# A nanobody against an AlpA family phage regulatory protein

The target is an AlpA family phage regulatory protein from Burkholderiales; the sequence may be one domain of it. AlpA family proteins are small DNA-binding regulators of transcription.

Target sequence: MLDLKDALLRIDVVKQATGLSRATIYRRMKTNDFPAPCRLSARCSRWPAESIRNWIQAQRSLAESV

The binder is a nanobody, numbered sequentially along its chain.

Starting binder sequence: QVKLEESGGGSVQTGGSLRLTCAASGRTIKHLNVGWFRQAPGKEREFVSGIRWDGRRYGYADSVKGRFTISRDNAKNTVDLQMNSLKPEDTAIYYCAATVGGYEPKRPEDFKYWGQGTQVTVSS

Structure prediction before any mutation:
């Protein structure tokens, strides 16, 4: 991979980057508490790296609001 | 915790313009999707327009297309709704709402944070 800033991430990478389980990721998606994936096909979903980075930064911002 | 506060409401005659501002405090809105909703007396809360964290606007209600424009200013920590060519039918309480998730959230249940609302009254 030559440039990861535009990468489309598989669920395994998303789990590692966020520390969330697959079940938690999908539960949060149902309540719009997690980014929606791009649909490459009916059976193939990927998350834009920028969306995951944005979500991580949003969590850090929430933690600092105390 | 993010606190949202709407301003810019008031009374205006048909054909007039108003600019609503949603100001956020407690945290930055640059990572949040933000939407405007409105609720007229006796009706359910209606989605008006939204803007994603990346600045992409979406979902203008048919009744406001071409008349309302949503915009964000991350440096000021605000999201605005410019309302032109106002009609009596636009009379409602306007609410700002925000959330981190989704792609283009449009339902009230999709949003975690809500302002208290600002009244817009358009007279004949």
């Amino acid at each position: 991979m030559l440039d990861l800033k535009d990468a489309l991430l598989r669920i395994d990478v998303v789990k590692q980057a966020t520390g969330l389980s697959r079940a938690t990721i999908y539960r949060r998606m149902k309540t719009n508490d997690f980014p929606a994936p791009c649909r490459l096909s009916a059976r193939c979903s990927r998350w834009p790296a920028e969306s995951i980075r944005n979500w991580i930064q949003a969590q850090r911002s929430l933690a600092e609001s105390v | 915790q993010v606190k949202l506060e709407e301003s810019g409401g008031g009374s205006v005659q048909t054909g007039g313009s108003l600019r609503l501002t949603c100001a956020a405090s407690g945290r930055t809105i640059k990572h949040l999707n933000v939407g405007w909703f409105r609720q007229a007396p006796g009706k359910e809360r209606e989605f008006v327009s939204g803007i994603r964290w990346d600045g992409r606007r979406y979902g203008y209600a048919d009744s406001v297309k071409g008349r309302f424009t949503i915009s964000r200013d991350n440096a000021k920590n605000t999201v605005d709704l410019q309302m032109n060519s106002l009609k009596p039918e636009d009379t409602a309480i306007y609410y700002c709402a925000a959330t981190v998730g989704g792609y283009e959230p449009k339902r009230p249940e999709d949003f975690k944070y809500w302002g208290q609302g600002t009244q817009v009254t358009v007279s004949s």

All structures and outcomes here are computed, not measured: a model judges how well each interface should bind, and real binding remains unknown.

The site combines a target loop, N32 to A36, with helical residues E50 to W55 and Q57 to L62. In the starting model, binder CDR1 lies on the second helical stretch, where R27 packs on target L62 and H31 bonds to and packs on N54. Binder W53, in CDR2, covers target E50 and N54. CDR3 meets the loop: G101 and G102 pair backbone to backbone with target N32 and F34, and K112 forms a salt bridge with target D33.

## 1. K30->M + D110->E + K112->G

Binder K30, in CDR1, has only marginal contact with target N54. In CDR3, D110 hydrogen-bonds to and packs on target N32, while K112 holds the salt bridge to target D33. The mutant scores below the starting design, which remains the current lead. The model gives no reliable placement for it, so its new contacts are unknown. Glycine has no charge to offer D33, a likely part of the loss, though the three changes are not separated.

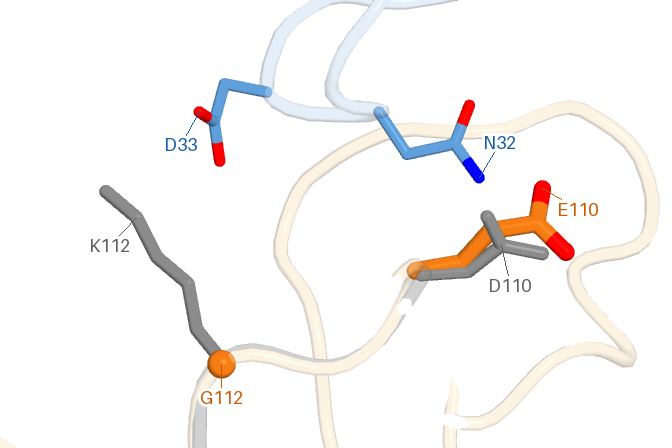
Binder changes D110->E and K112->G near target N32 and D33, laid onto the earlier design's pose, with old side chains gray, new ones orange and target residues blue. Dashes in these pictures mark polar contacts in a single prediction; the text follows the consensus of the predictions, so the two can differ.

## 2. H31->S + V100->Y

Binder H31, in CDR1, hydrogen-bonds to target N54 through both backbone and side chain, and packs on N54, Q57 and A58. V100, in CDR3, packs on target D33 and W55. Predicted affinity falls, and the current lead stays. No dependable pose is available. Serine is much smaller than histidine and can cover less of the helix, which may contribute; the effect of tyrosine at 100 cannot be isolated.

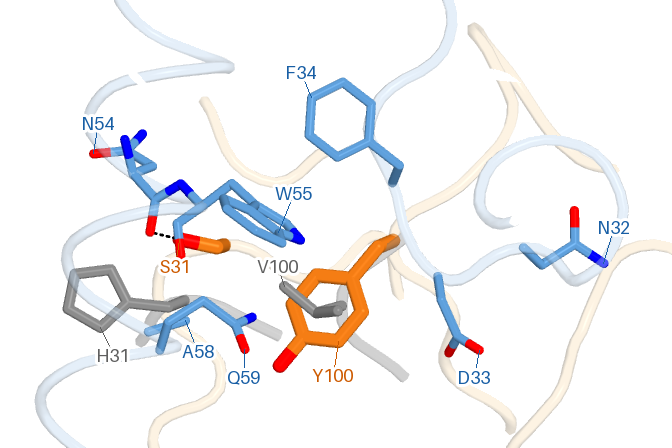
Binder changes H31->S and V100->Y, with target N32, D33, F34, N54, W55, A58 and Q59.

## 3. R27->K + T99->Y

Binder R27, in CDR1, packs on target L62. T99, in CDR3, uses its side chain to hydrogen-bond to the backbone of target N32. This mutant scores above the current lead and replaces it. The K27 side chain now bonds to the backbone of target S61, and Y99 packs on N32. Elsewhere, binder V2 reaches L62, and Y103 packs on N32 and bonds to it through its backbone. Tyrosine's larger aromatic surface plausibly helps at N32, but the pair is untested as singles.

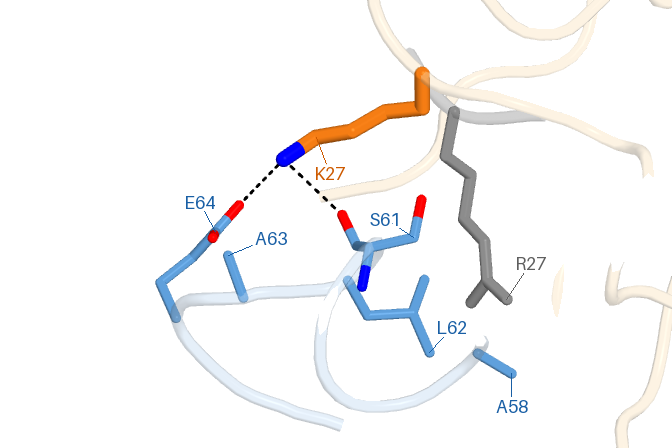
Binder change R27->K beside target A58, S61, L62, A63 and E64.

## 4. G102->A + K112->L

In the current lead, the backbone of binder G102 bonds to target N32 and pairs with the backbone of F34. K112 packs on target D33 and keeps its salt bridge. Predicted affinity falls sharply, so both changes are dropped. The model finds no confident arrangement. Leucine cannot replace lysine's positive charge opposite D33, a reasonable partial explanation; the share due to alanine is unknown.

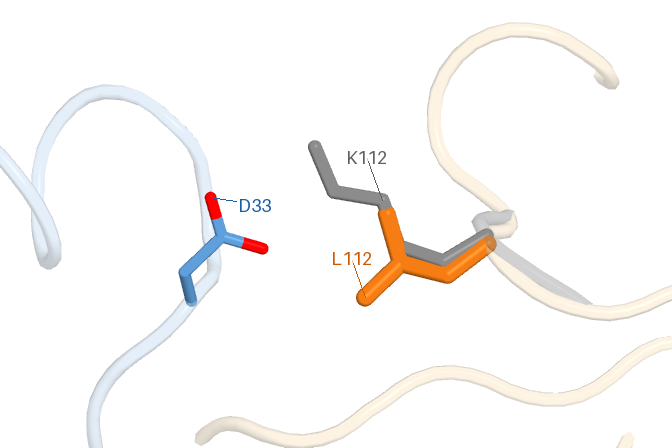
Binder change K112->L near target D33, laid onto the earlier design's pose.

## 5. W53->N + P105->R + Y113->W

Binder W53, in CDR2, packs on target E50 and N54. In CDR3, P105 makes slight contact with target N32, and Y113 packs on target L62. Together the changes are predicted to be very harmful, and the current lead holds. The mutant's contacts cannot be read with confidence. Asparagine lacks tryptophan's broad aromatic surface, which probably matters over E50 and N54, although the other two changes may also weigh in.

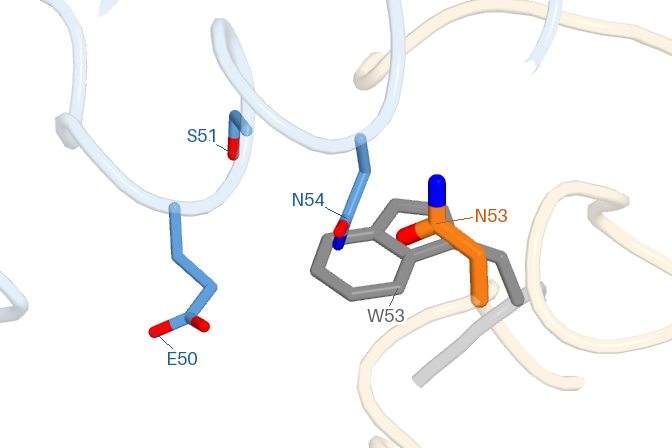
Binder change W53->N with target E50, S51 and N54.

## 6. G101->N + P105->I + K112->D

Binder G101 pairs backbone to backbone with target N32, P105 lies at the edge of N32, and K112 forms the salt bridge with target D33. The mutant scores far below the current lead, which is kept. Again there is no trustworthy pose. Aspartate places a negative charge where lysine faced the negative D33, so repulsion is a likely contributor. Whether asparagine or isoleucine adds to the loss is not resolved.

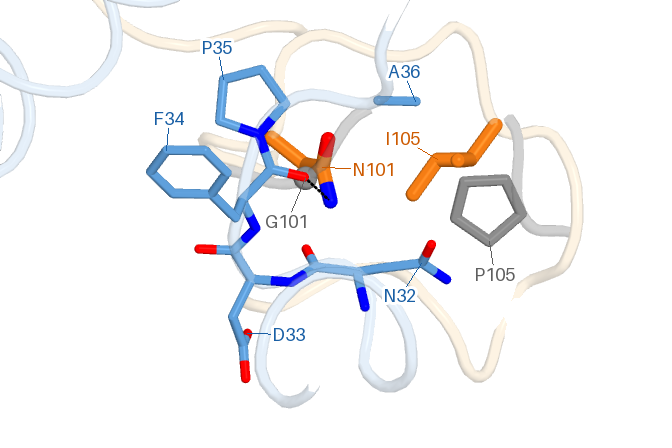
Binder changes G101->N and P105->I around target N32, D33, F34, P35 and A36.

## 7. H31->Y + L32->F + D110->N

Binder H31 bonds to target N54 and packs on N54, Q57 and A58. Its neighbor L32 only grazes A58, and D110 has no lasting target contact in the current lead. The combination is predicted to be helpful and is carried forward. Y31 gives up the side-chain bond to N54 but keeps the backbone bond and the packing. F32 now packs on target A58 and L62, and the K27 side chain also reaches the backbone of E64. More aromatic surface on the helix is a plausible reason; N110 still shows no steady contact.

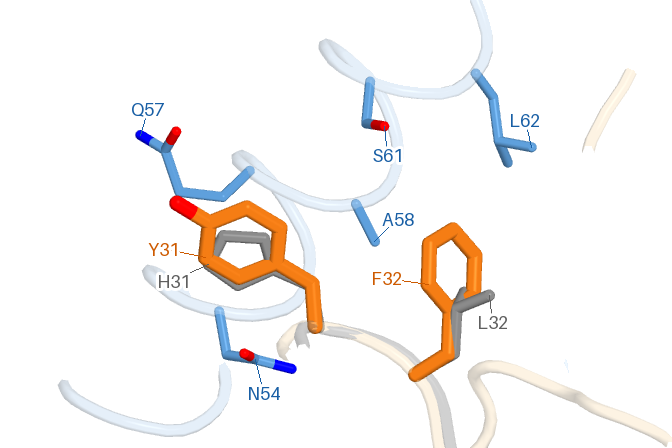
Binder changes H31->Y and L32->F beside target N54, Q57, A58, S61 and L62.

## 8. K27->R + N110->D

The side chain of binder K27 hydrogen-bonds to the backbone of target S61 and E64, while N110 makes no steady contact. Predicted affinity drops by a large margin, leaving the current lead in place. R27 packs on S61 and L62 instead, and D110 gains a backbone bond to and packing on N32. Meanwhile F32 loses A58, V100 loses D33, and G101 loses its backbone pairing with N32. Those losses may outweigh the gains, but neither change can be blamed alone.

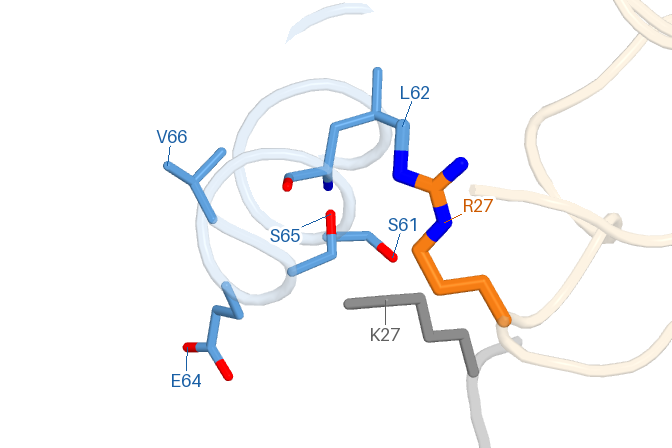
Binder change K27->R near target S61, L62, E64, S65 and V66.

## 9. T28->L + G102->N

Binder T28, in CDR1, lightly touches target S61. The backbone of G102 bonds to target N32 and pairs with F34. The mutant scores far below the current lead and is not retained. L28 gains packing on S61 and L62, and N102 packs on P35 and A36 while its side chain bonds to the backbone of A36. G102's earlier bonds to N32 and F34 disappear, however, as does K27's to E64. Glycine's lack of a side chain probably suits this tight backbone contact.

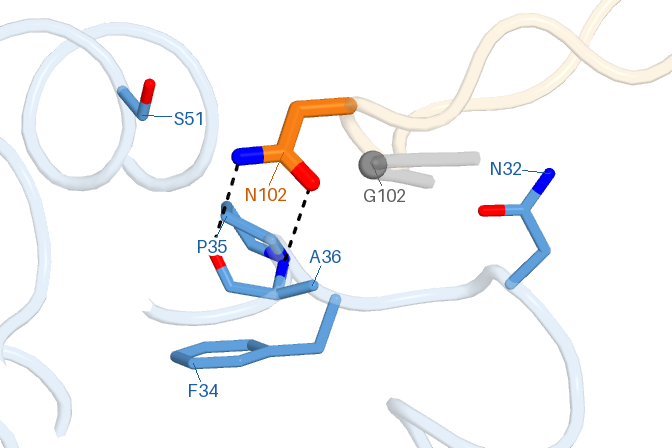
Binder change G102->N with target N32, F34, P35, A36 and S51.

## 10. Y103->D + F111->Y + Y113->W

Binder Y103, in CDR3, bonds to target N32 through its backbone and packs on N32 and A36. F111 has no steady target contact; Y113 packs on target L62. The mutant scores above the current lead and takes its place. D103 keeps the backbone bond but loses the packing, while W113 still covers L62. R52 gains a hydrogen bond to S51, K27 packs on S61, and V100 moves its packing from D33 to A58. Contacts are also lost by F32 and Y99, so the contact changes do not single out a cause.

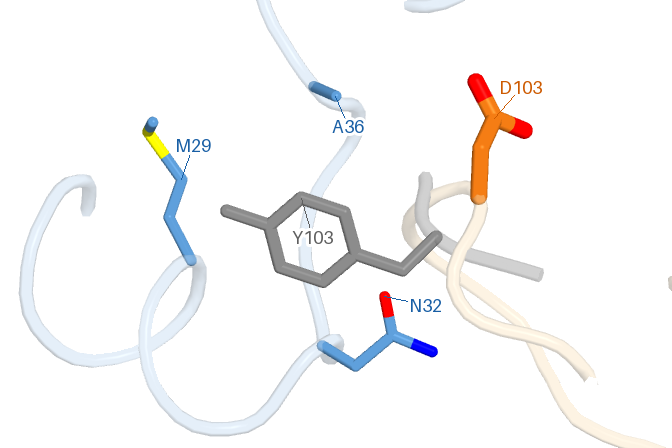
Binder change Y103->D near target M29, N32 and A36.

## 11. K27->R + Y99->N + E104->P

The K27 side chain bonds to the backbone of target S61 and packs on that residue. Y99 now only brushes N32, whereas E104, in CDR3, bonds to N32 through its backbone and packs on it. Predicted affinity falls, and the current lead remains. R27 keeps the S61 bond and packs on L62; the N99 side chain bonds to the N32 backbone. P104 has no steady contact, and G102 loses its pairing with N32 and F34. Proline's restricted backbone may disturb this stretch, though three changes act together.

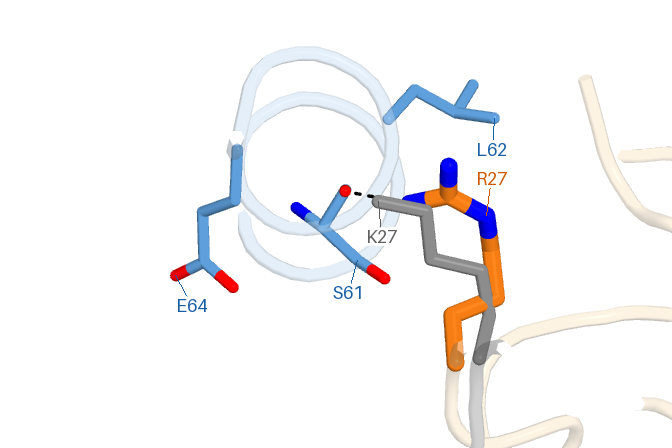
Binder change K27->R beside target S61, L62 and E64.

## 12. K27->R + Y31->H + N110->D

Binder K27 contacts target S61, Y31 bonds to N54 and packs on N54, Q57, A58 and S61, and N110 packs on N32. The combination is predicted to be strongly harmful, so the current lead is unchanged. R27 bonds to S61 and S65, and H31 regains a side-chain bond to N54 but loses S61. D110 barely reaches N32, and G102 loses its backbone pairing with N32. Histidine's smaller aromatic surface may contribute, but the several contacts gained do not explain so large a drop.

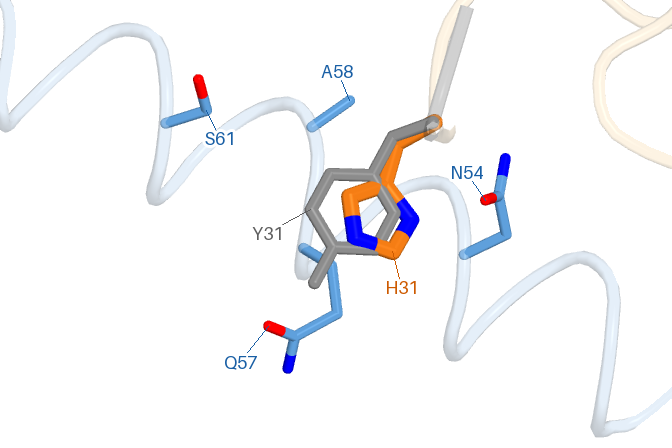
Binder change Y31->H with target N54, Q57, A58 and S61.

## 13. G26->A + D103->E

Binder G26, in CDR1, has no steady target contact; D103 bonds to target N32 through its backbone. This mutant scores far below the current lead and is set aside. A26 still makes no contact, and E103 keeps the backbone bond. Yet K27 loses both contacts with S61, and Y31 no longer packs on N54. Glutamate preserves the negative charge, so charge alone cannot account for the result; added size at either position is a possible factor.

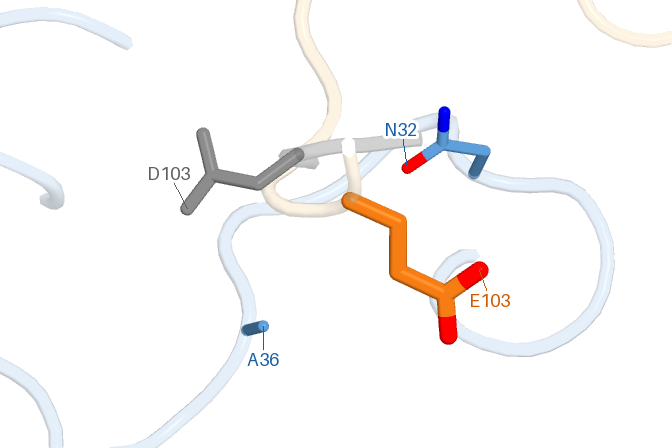
Binder change D103->E near target N32 and A36.

## 14. R52->Q + W53->L + V100->I

In CDR2, binder R52 hydrogen-bonds to target S51 and W53 packs on E50, S51 and N54. V100 packs on target A58. Predicted affinity falls heavily, and the current lead is retained. Q52 has no steady contact, L53 keeps only N54, and I100 packs on A58 and L62. Leucine's smaller, non-aromatic side chain plausibly covers too little here; the extra packing by isoleucine does not offset the combined loss.

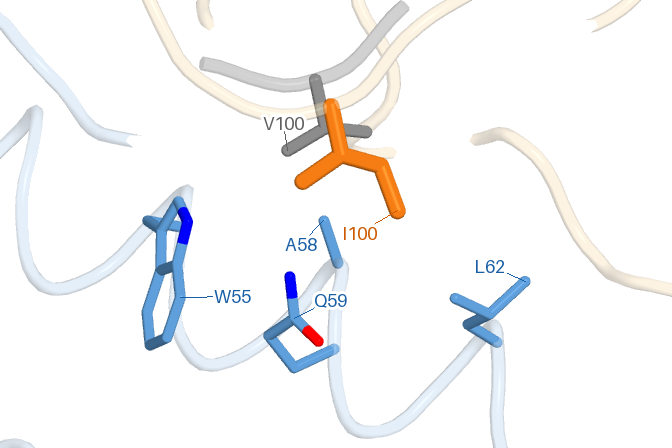
Binder change V100->I beside target W55, A58, Q59 and L62.

## 15. W53->L + G101->H + E104->N

Binder W53 covers target E50, S51 and N54. G101 sits close to the target loop with only light contacts, and E104 bonds to and packs on N32. The mutant is predicted to be very harmful; the current lead persists. The model cannot place it convincingly. Histidine is far bulkier than glycine and may crowd the loop, but the loss of tryptophan is an equally plausible contributor.

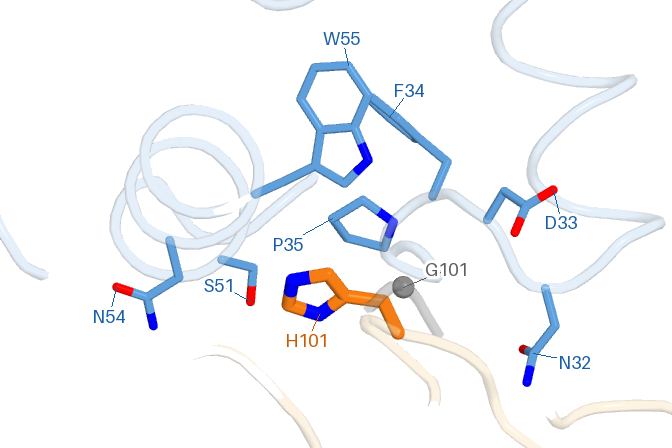
Binder change G101->H with target N32, D33, F34, P35, S51, N54 and W55.

## 16. K30->T + Y31->T + G102->D

Binder K30 grazes target N54, Y31 packs along N54, Q57, A58 and S61, and G102 pairs with the backbones of N32 and F34. The mutant scores far below the current lead, which stays in force. No pose is reliable enough to describe. Threonine removes the aromatic ring at 31, a likely cost, while aspartate adds a charged side chain at 102; their shares are unknown.

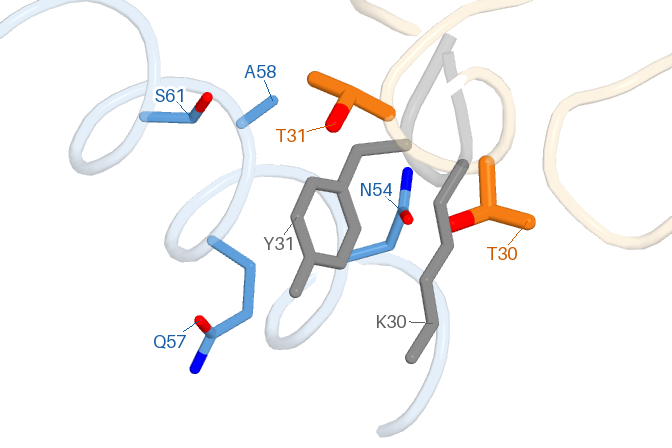
Binder changes K30->T and Y31->T near target N54, Q57, A58 and S61, laid onto the earlier design's pose.

## 17. V100->A + N110->L

Binder V100 packs on target A58, and N110 packs on N32. Predicted affinity falls, so neither change is adopted. A100 makes only faint contacts, while L110 keeps its packing and adds a backbone bond to N32. R52 loses S51, and G102 loses its pairing with N32. Alanine's smaller side chain likely fills less space beside A58, though leucine at 110 may also play a part.

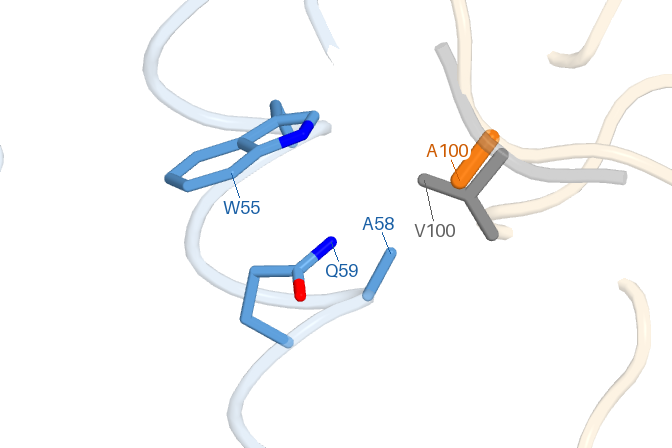
Binder change V100->A beside target W55, A58 and Q59.

## 18. K27->R + Y99->N + W113->Y

Binder K27 bonds to and packs on target S61, Y99 lies lightly against N32, and W113 packs on L62. The mutant scores far below the current lead, which is unchanged. The R27 side chain bonds to the backbones of S61 and E64, and N99 bonds to that of N32, but Y113 barely meets L62. R52 also loses S51. Tyrosine's smaller aromatic surface may weaken coverage of L62, although the three changes are not separated.

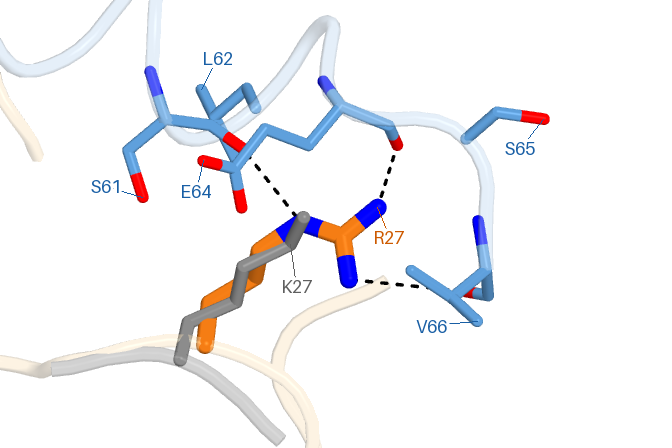
Binder change K27->R near target S61, L62, E64, S65 and V66.

## The resulting design

The mutant from section 10 is the overall best, and its predicted affinity is far above that of the starting design. It carries R27->K, H31->Y, L32->F, T99->Y, Y103->D, D110->N, F111->Y and Y113->W.

Best binder sequence: QVKLEESGGGSVQTGGSLRLTCAASGKTIKYFNVGWFRQAPGKEREFVSGIRWDGRRYGYADSVKGRFTISRDNAKNTVDLQMNSLKPEDTAIYYCAAYVGGDEPKRPENYKWWGQGTQVTVSS

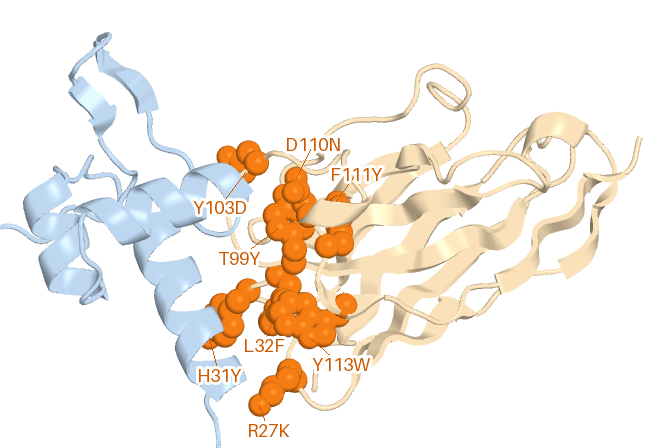
The whole final complex, with the target pale blue, the binder pale orange and the side chains that differ from the start shown as orange spheres.

## What this target wants from a binder

The predictions favor aromatic coverage of the target helices. W53 suits E50, S51 and N54, and every mutant with asparagine or leucine there scores far lower. Tyrosine is favored at 31, where serine, threonine and histidine all appear in losing combinations. F32 and W113 offer surface to L62, though W113 also appears in one losing mutant.

At the loop, the predictions favor glycine at 101 and 102, where backbone contacts with N32 and F34 leave little apparent room for side chains. Medium-sized valine is the safest choice at 100, since alanine, isoleucine and tyrosine all occur in losing mutants. Lysine is favored at 112: glycine, leucine and aspartate there all accompany losses. Its salt bridge with D33 is not among the best design's listed contacts, however, so its role there is less certain.

Lysine at 27 is favored over arginine, though arginine often keeps the bond to S61 and is never tested alone. Asparagine at 110 and aspartate at 103 belong to winning combinations, but their separate effects are unresolved. The predictions advise against shrinking the aromatic residues, adding side chains at the glycines, or placing negative charge opposite D33. New contacts alone are a poor guide: several mutants gain them and still score far below.